Editing a minibinder against a GspG C-terminal domain protein

The target is a type II secretion system protein GspG C-terminal domain-containing protein from Planctomycetia.

Target sequence: MLLLLAVSPGCNKYDYVLAQTNNLRAISLACQLYHSSYGTYPEELIEPELAPFLGGDFTLLVDEWGNSVNYQVTEKGFVLSSPGPDGESGTDDDIHMTHPEPDQ

Starting binder sequence: NEERKEYAKAVREIKEYLAKLAQELPAQGKKPTEEEKEKYKKEFEEFIKKFEDKFNEKVLRIVSVSFDYILNQ

Folding the sequences together gives this model.
């Protein structure tokens, strides 16, 4: 089975950052659907009840570089982050996603 | 760097293994017996051994949970 999720149209290189951003979007949607169904956000991403919303694919919770995706429930929603290529949280290569997005 | 590419390749191998299993089990049209589940578990344990040194316990747990979900769905 070929991995086609991160290949951009007209590009013959795999874009790991784009792939991981899309992975975080998928996880975020799953958490939002979970909330729609249960009235709360999941306490942790490895809950069996989240699996249907992830399409049964818990490997989304491992980033493209082999790190676990970080997740924190907040009062209003949640924060997702991927440590990225250097494997260290809080560095320039982290990919973050907050739901709901902060007020502008 | 070359170390990051090795981890990314290992992640891809694990995801491909699990994706293949997720397609093959439903295609059989029945749930595996407990004896068949034990066979799949032994095969998975042999497969994952080569990655135990590359990933921390949290990542290996996620992979194992994913395998268990596929096996018992």

All structures and binding effects here are computed rather than measured, and they could be mistaken.

The first step is Ile62→Val, in the binder's third helix. Carrying this edit, the binder is predicted to bind much more weakly than the starting design, which is the current lead. The original isoleucine rests against the target's Ile46, Leu61 and Val62, a cluster of hydrophobic side chains. With valine, the binder cannot be placed on the target with confidence. Valine is only one carbon smaller, so the result suggests that this patch needs the full reach of isoleucine. The edit is dropped.

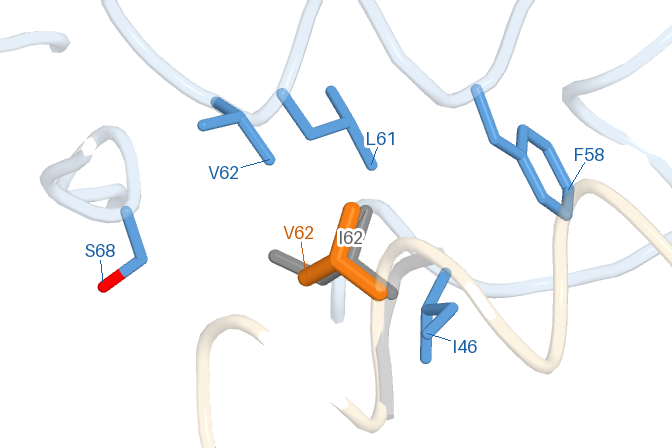
Ile62→Val, laid onto the earlier design's pose near the target's Ile46, Leu61 and Val62, with the old side chain in gray, the new one in orange and target residues in blue. Here and below, any dashes link polar atoms that lie close in one sampled model; only those that persist from model to model count as bonds in the text.

Next comes Arg12→Ile, in the binder's first helix. Following this edit, predicted affinity stays about level with that of the current lead. The arginine forms a hydrogen bond with the target's Tyr16, whereas isoleucine finds no lasting partner. Elsewhere, the binder's Ile62 picks up a contact with the target's Ser68. An exposed hydrogen bond often contributes little, because water can satisfy both partners, and that may be the case here. The lead keeps its arginine.

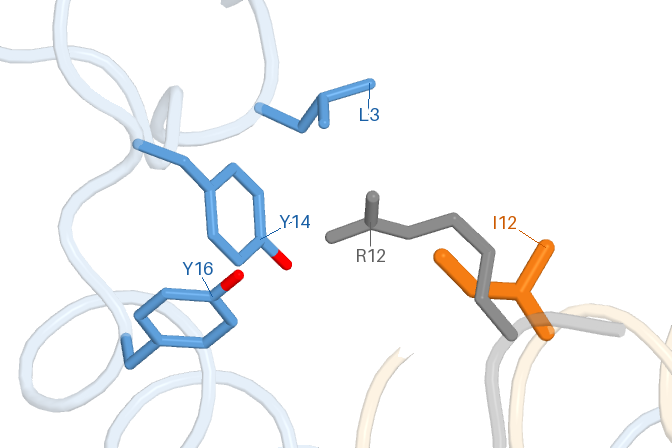
Arg12→Ile, shown with the target's Leu3, Tyr14 and Tyr16.

The third step combines Val11→Tyr + Ile62→Phe. With both included, the binder is expected to fall far short of the current lead. Before the change, Val11 in the first helix lies against the target's Val62, and Ile62 meets the same hydrophobic cluster as before. Afterwards, no reliable bound arrangement emerges. Each edit puts an aromatic ring where a compact side chain sat, so crowding is a reasonable guess, though either ring could be responsible. Neither edit is kept.

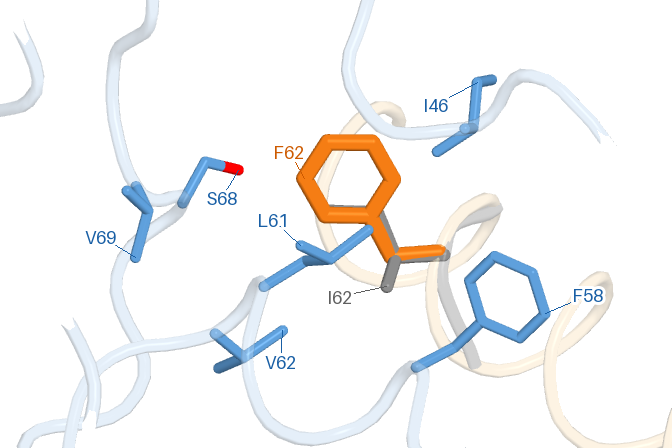
Ile62→Phe, shown with the target's Ile46, Phe58, Leu61 and Val62.

The following step tests Val65→Leu in the binder's third helix, and the computed result is parity with the current lead. Valine and leucine both sit against the target's Ile46 and Phe58. This part of the hydrophobic surface seems to have room for an extra carbon without rewarding it. The lead retains Val65.

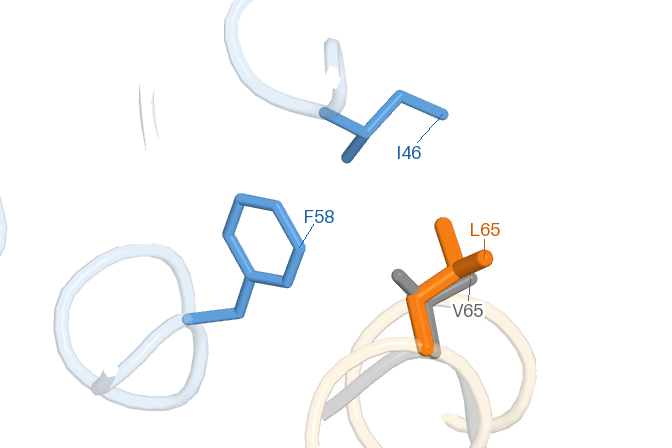
Val65→Leu, shown with the target's Ile46 and Phe58.

After Val59→Ile + Tyr69→Phe, both in the third helix, the modelled interface is much less stable than that of the current lead. The binder's Val59 had nestled against the target's Val62, Asn67 and Ser68, while its Tyr69 lay on the target's Ala51 and Gly56. The variant has no dependable placement on the target. The edits look mild, one adding a carbon and the other removing a hydroxyl, but their effects cannot be separated. Val59 may have little spare room, or the tyrosine's hydroxyl may matter in a way the contacts do not reveal. Both are discarded.

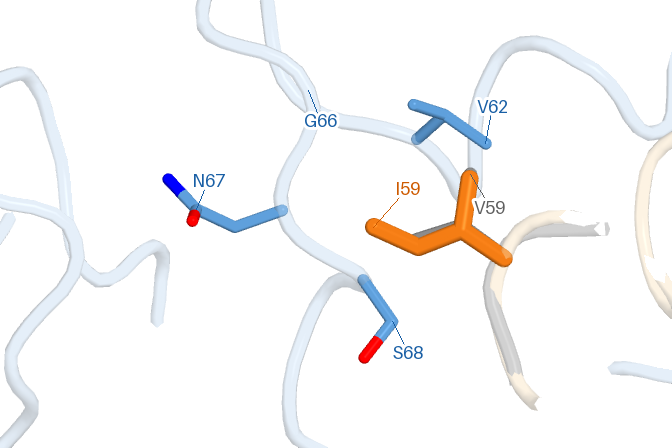
Val59→Ile, laid onto the earlier design's pose beside the target's Val62, Gly66, Asn67 and Ser68.

The Tyr7→Lys variant, edited in the first helix, shows a large gain in predicted affinity over the current lead. The tyrosine only grazes the target's Trp65, whereas the lysine settles against the neighbouring Gly66 in the same loop. Glycine has no side chain, so its backbone is open to close approach, and a slender, flexible lysine can plausibly follow that surface better than a rigid ring. This variant becomes the current lead.

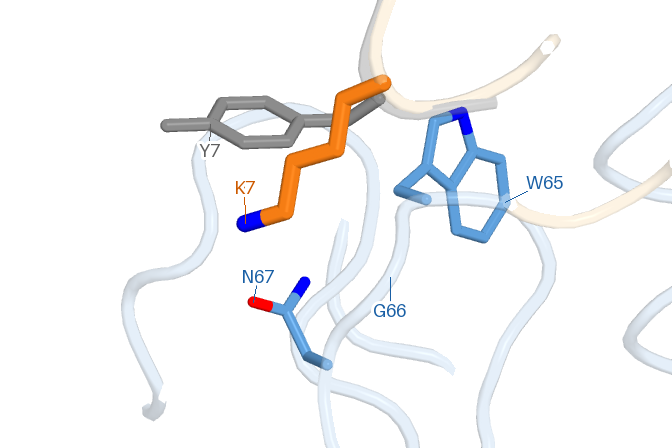
Tyr7→Lys, shown with the target's Trp65, Gly66 and Asn67.

The seventh step pairs Arg4→Asn + Ile62→Val. Carrying these edits, the binder is greatly impaired in predicted binding relative to the current lead. Arg4, early in the first helix, donates a hydrogen bond to the backbone of the target's Pro85 and leans on Asp86, and the shorter asparagine hardly reaches either. The binder's new valine still meets the target's Leu61 and Val62 and also touches Phe58, but the binder's Val59 loses its contact with the target's Ser68. Because Ile62→Val alone was very costly in the starting design, it may account for much of this loss, and the share due to Arg4→Asn is unknown. The lead is unchanged.

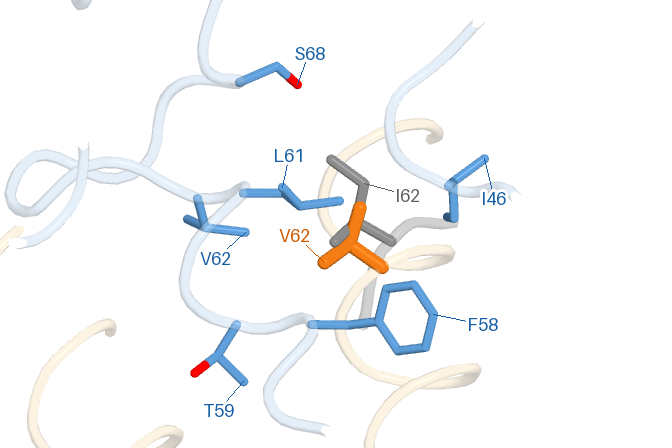
Ile62→Val, shown with the target's Phe58, Leu61, Val62 and Ser68.

Following Lys9→Glu + Val11→Ala, both in the first helix, predicted affinity rises above that of the current lead. Position 9 has no sustained contact with the target as either residue. Val11 skims the target's loop from Asp63 to Gly66, and alanine just brushes the target's Val62 and Gly66.

The more telling changes occur at neighbouring binder residues. Lys7 gains a hydrogen bond to the target's Asn67, Ala8 comes to rest on its Trp65, and Lys15 presses against its Val62. Meanwhile, Arg4 and Lys15 give up hydrogen bonds to the target's backbone at Pro85 and Thr59, respectively. A smaller residue at position 11 may let the helix seat more snugly, and the charge reversal at position 9 may also help, but neither edit is tested alone. Both are carried forward in the new lead.

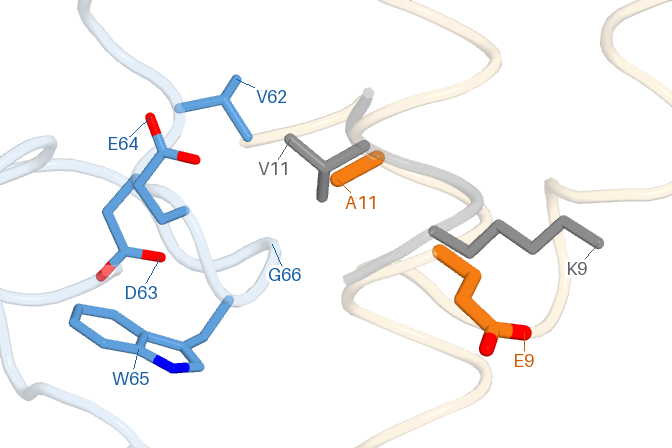
Lys9→Glu + Val11→Ala, shown with the target's loop from Val62 to Gly66.

With Val63→Phe in its third helix, the binder is expected to outbind the current lead. The valine has no regular contact with the target, but the longer phenylalanine reaches the target's Val62. The binder's Arg12 also gains a hydrogen bond to the backbone of the target's Glu64. The ring probably helps by covering more of a hydrophobic side chain that the binder's Lys15, Val59 and Ile62 already surround. Here the added bulk goes at a position that had been out of reach of the target. Phe63 joins the lead.

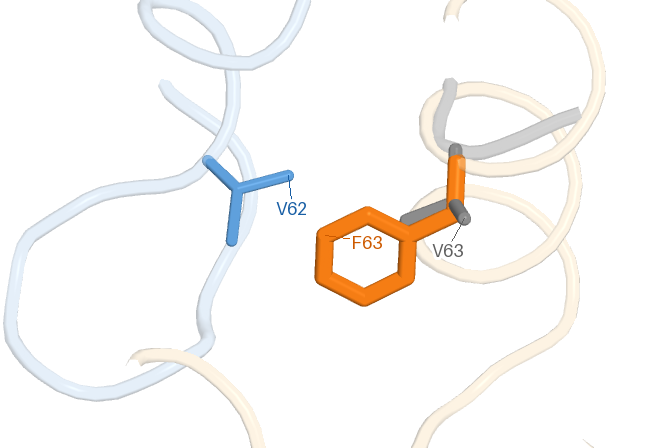
Val63→Phe, shown with the target's Val62.

The tenth step examines Lys7→Phe + Ser66→Ile, and the prediction is a large loss of binding relative to the current lead. Lys7 had lain on the target's Gly66 and bonded to Asn67, while the binder's Ser66, in the third helix, only lightly touched the target's Phe58 and Thr59. With both replaced, the model gives no trustworthy complex. Phenylalanine cannot supply the lysine's hydrogen bond, and isoleucine may be too bulky for the serine's place, but the blame cannot be divided. Neither edit is retained.

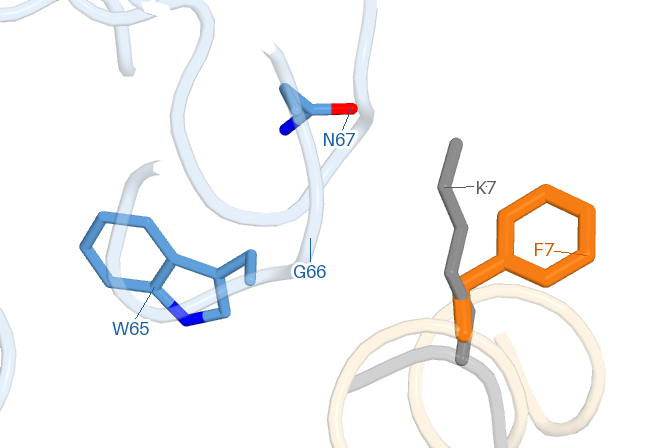
Lys7→Phe, shown with the target's Trp65, Gly66 and Asn67.

After Arg61→Ser, in the third helix, the modelled interface is about as stable as in the current lead. Both the arginine and the serine make only glancing contact with the target's Ile46. Removing so long a side chain with so little effect suggests that this position is peripheral, even though it adjoins the binder's sensitive Ile62. Arg61 stays.

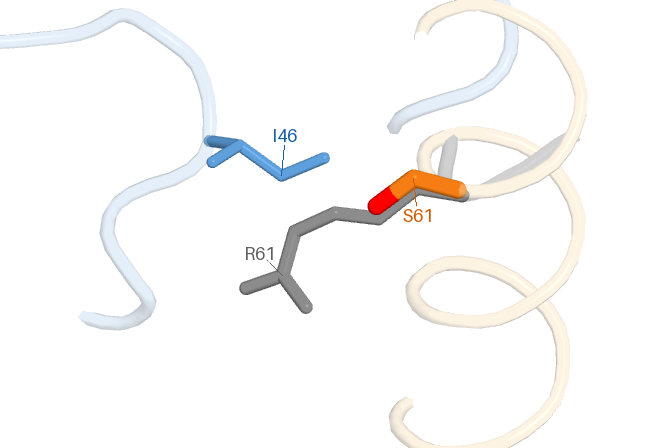
Arg61→Ser, shown with the target's Ile46.

For Lys15→Ala, in the first helix, the computation gives a large loss in affinity against the current lead. The lysine does two jobs: its side chain lies along the target's Thr59 and Val62, and it donates a hydrogen bond to the backbone of that valine. Alanine does neither, and the binder shifts on the target. The binder's Arg12 loses its hydrogen bond to the target's Tyr16, its Leu18 leaves Thr59, and its Phe55 leaves Gly66. Such widespread changes suggest that Lys15 anchors the whole arrangement. The edit is rejected.

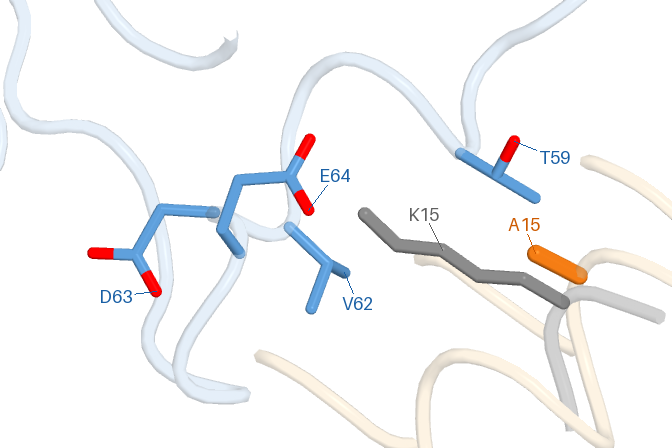
Lys15→Ala, shown with the target's Thr59, Val62, Asp63 and Glu64.

Carrying Phe55→Tyr, in the loop before its third helix, the binder is essentially unchanged in predicted binding from the current lead. Either ring lies against the target's Gly66, so the added hydroxyl seems to be tolerated. Elsewhere, the binder's Lys15 regains its hydrogen bond to the backbone of the target's Thr59, and its Arg61 forms a salt bridge with the target's Glu44. These extra polar contacts bring no clear benefit, a reminder that more contacts need not mean a better design. The lead keeps Phe55.

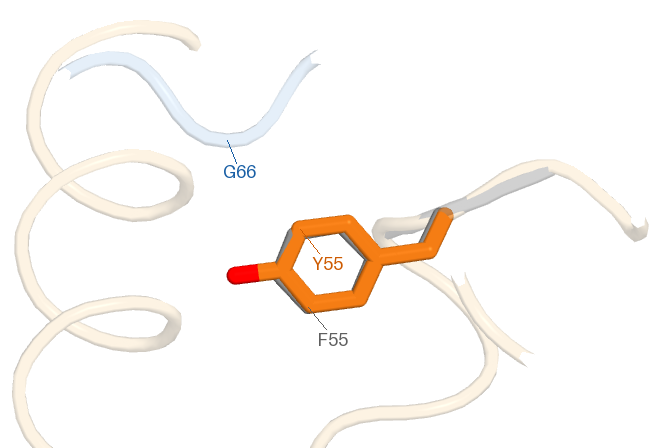
Phe55→Tyr, shown with the target's Gly66.

Following Val59→Ser, in the third helix, predicted affinity falls below that of the current lead. The valine fits against the target's Val62, Asn67 and Ser68. Serine trades that packing for a hydrogen bond to Ser68, and the binder's Arg12 also loses its bond to the backbone of the target's Glu64. The new hydrogen bond apparently does not repay the loss of a close nonpolar fit. Val59 remains.

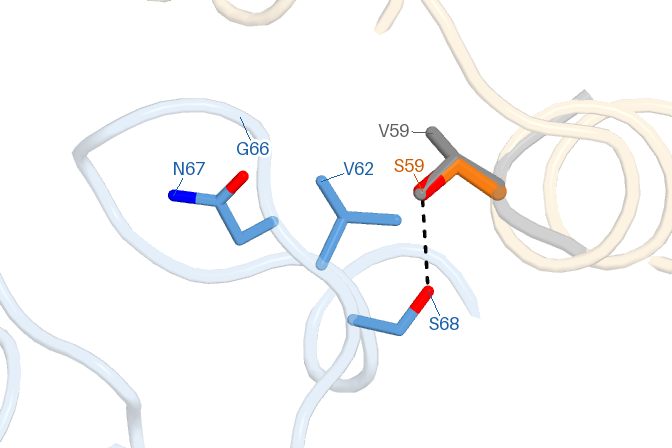
Val59→Ser, shown with the target's Val62, Gly66, Asn67 and Ser68.

With Lys15→Gln in place, the binder is expected to underperform the current lead. Glutamine still rests on the target's Thr59 and forms a hydrogen bond with its backbone, but it loses both the packing and the backbone bond at the target's Val62. The binder's Arg12 also loses its hydrogen bonds to the target's Tyr16 and Glu64. The penalty is smaller than with alanine, consistent with glutamine doing part of the lysine's job. Lysine's extra length may matter, as may its positive charge near the target's acidic Asp63 and Glu64. The lysine is kept.

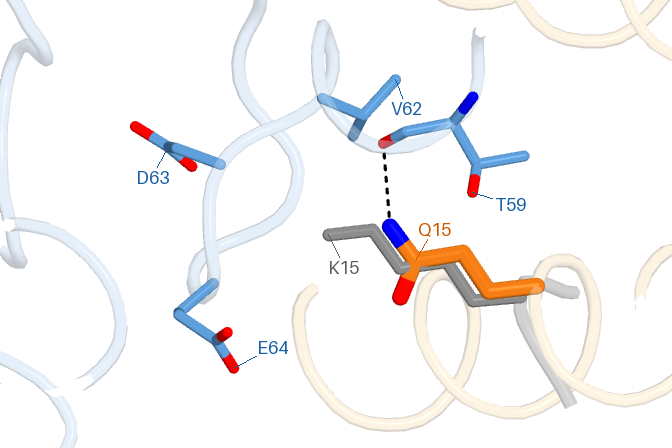
Lys15→Gln, shown with the target's Thr59, Val62, Asp63 and Glu64.

The next step, Lys7→Tyr, restores the starting residue, and the computed result is weaker binding than the current lead. Tyrosine only skims the target's Trp65 and Gly66, giving up the lysine's close contact with Gly66 and its hydrogen bond to Asn67. Elsewhere, the binder's Lys15 gains a bond to the target's backbone at Thr59, while Arg12 loses its own at Glu64. The preference for lysine therefore holds even after the other accepted edits, and the reversal is dropped.

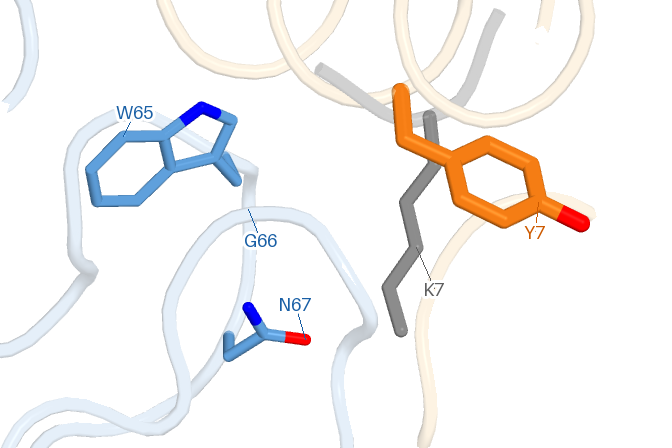
Lys7→Tyr, shown with the target's Trp65, Gly66 and Asn67.

After Lys7→Asn, the modelled interface is less stable than that of the current lead. Asparagine can form hydrogen bonds, yet here it only brushes the target's Trp65 and keeps neither of the lysine's contacts with Gly66 and Asn67. The binder's Ala8 comes away from Trp65 and its Arg12 loosens from the target's Tyr16 and Glu64, although its Arg4 and Lys15 gain contacts with the target's Pro85 and Thr59. Since both a ring and a short polar side chain fall behind, position 7 probably benefits from the combination of length, flexibility and a charged tip. Lys7 stays.

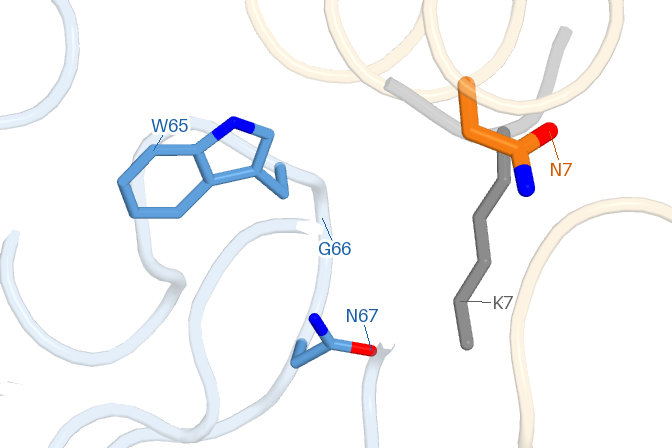
Lys7→Asn, shown with the target's Trp65, Gly66 and Asn67.

The Arg12→Glu variant shows no appreciable change in predicted affinity from the current lead. The arginine lies against the target's Tyr16 and forms hydrogen bonds with it and with the backbone of Glu64. Glutamate keeps none of these contacts, and the binder's Leu18 also parts from the target's Thr59. As with isoleucine earlier, the arginine's interactions appear dispensable, so their loss in other variants is unlikely to explain those outcomes alone. The edit is not adopted.

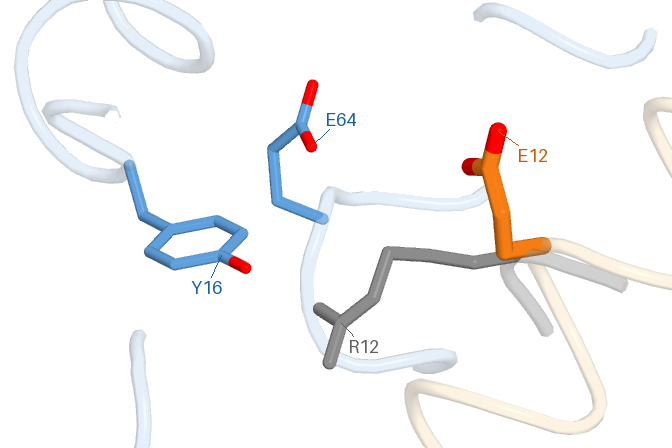
Arg12→Glu, shown with the target's Tyr16 and Glu64.

The best design overall is the lead established at the ninth step, carrying Tyr7→Lys + Lys9→Glu + Val11→Ala + Val63→Phe. It is predicted to bind much better than the starting design, and its interface is modelled with confidence.

Final binder sequence: NEERKEKAEAAREIKEYLAKLAQELPAQGKKPTEEEKEKYKKEFEEFIKKFEDKFNEKVLRIFSVSFDYILNQ

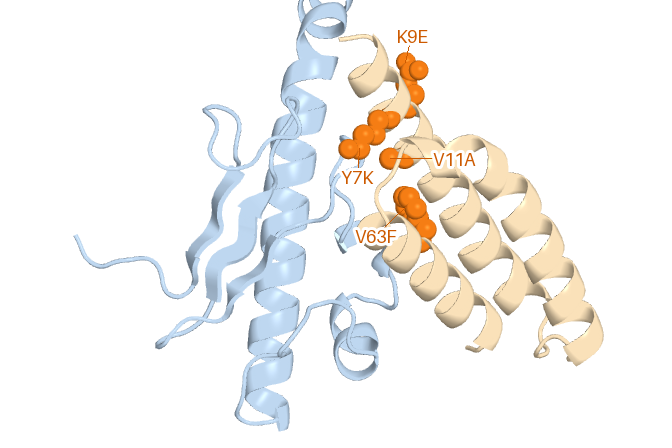
The whole final complex, with the target in pale blue, the binder in pale orange and the side chains that differ from the start as orange spheres.

The predictions favor a binder that covers the target's hydrophobic patch of Ile46, Phe58, Leu61 and Val62 with well-fitted side chains from its third helix. That means isoleucine at binder position 62, valine at 59, phenylalanine at 63, and valine or leucine at 65. From the first helix, they favor lysines at positions 7 and 15, which combine packing with hydrogen bonds to the target's Asn67 and the backbone of its Val62, respectively. Alanine at 11 and glutamate at 9 are favored as a pair. Either phenylalanine or tyrosine serves at binder position 55, against the target's Gly66, while positions 12 and 61 tolerate the very different residues tried there.

The predictions argue against shortening the binder's Ile62, replacing its Val59 with serine, or exchanging either key lysine for a shorter or aromatic side chain of the kinds tried. Val11→Tyr, Ile62→Phe, Val59→Ile, Tyr69→Phe, Arg4→Asn and Ser66→Ile appear only in pairs that fare badly, so they call for caution, although their individual effects remain unknown.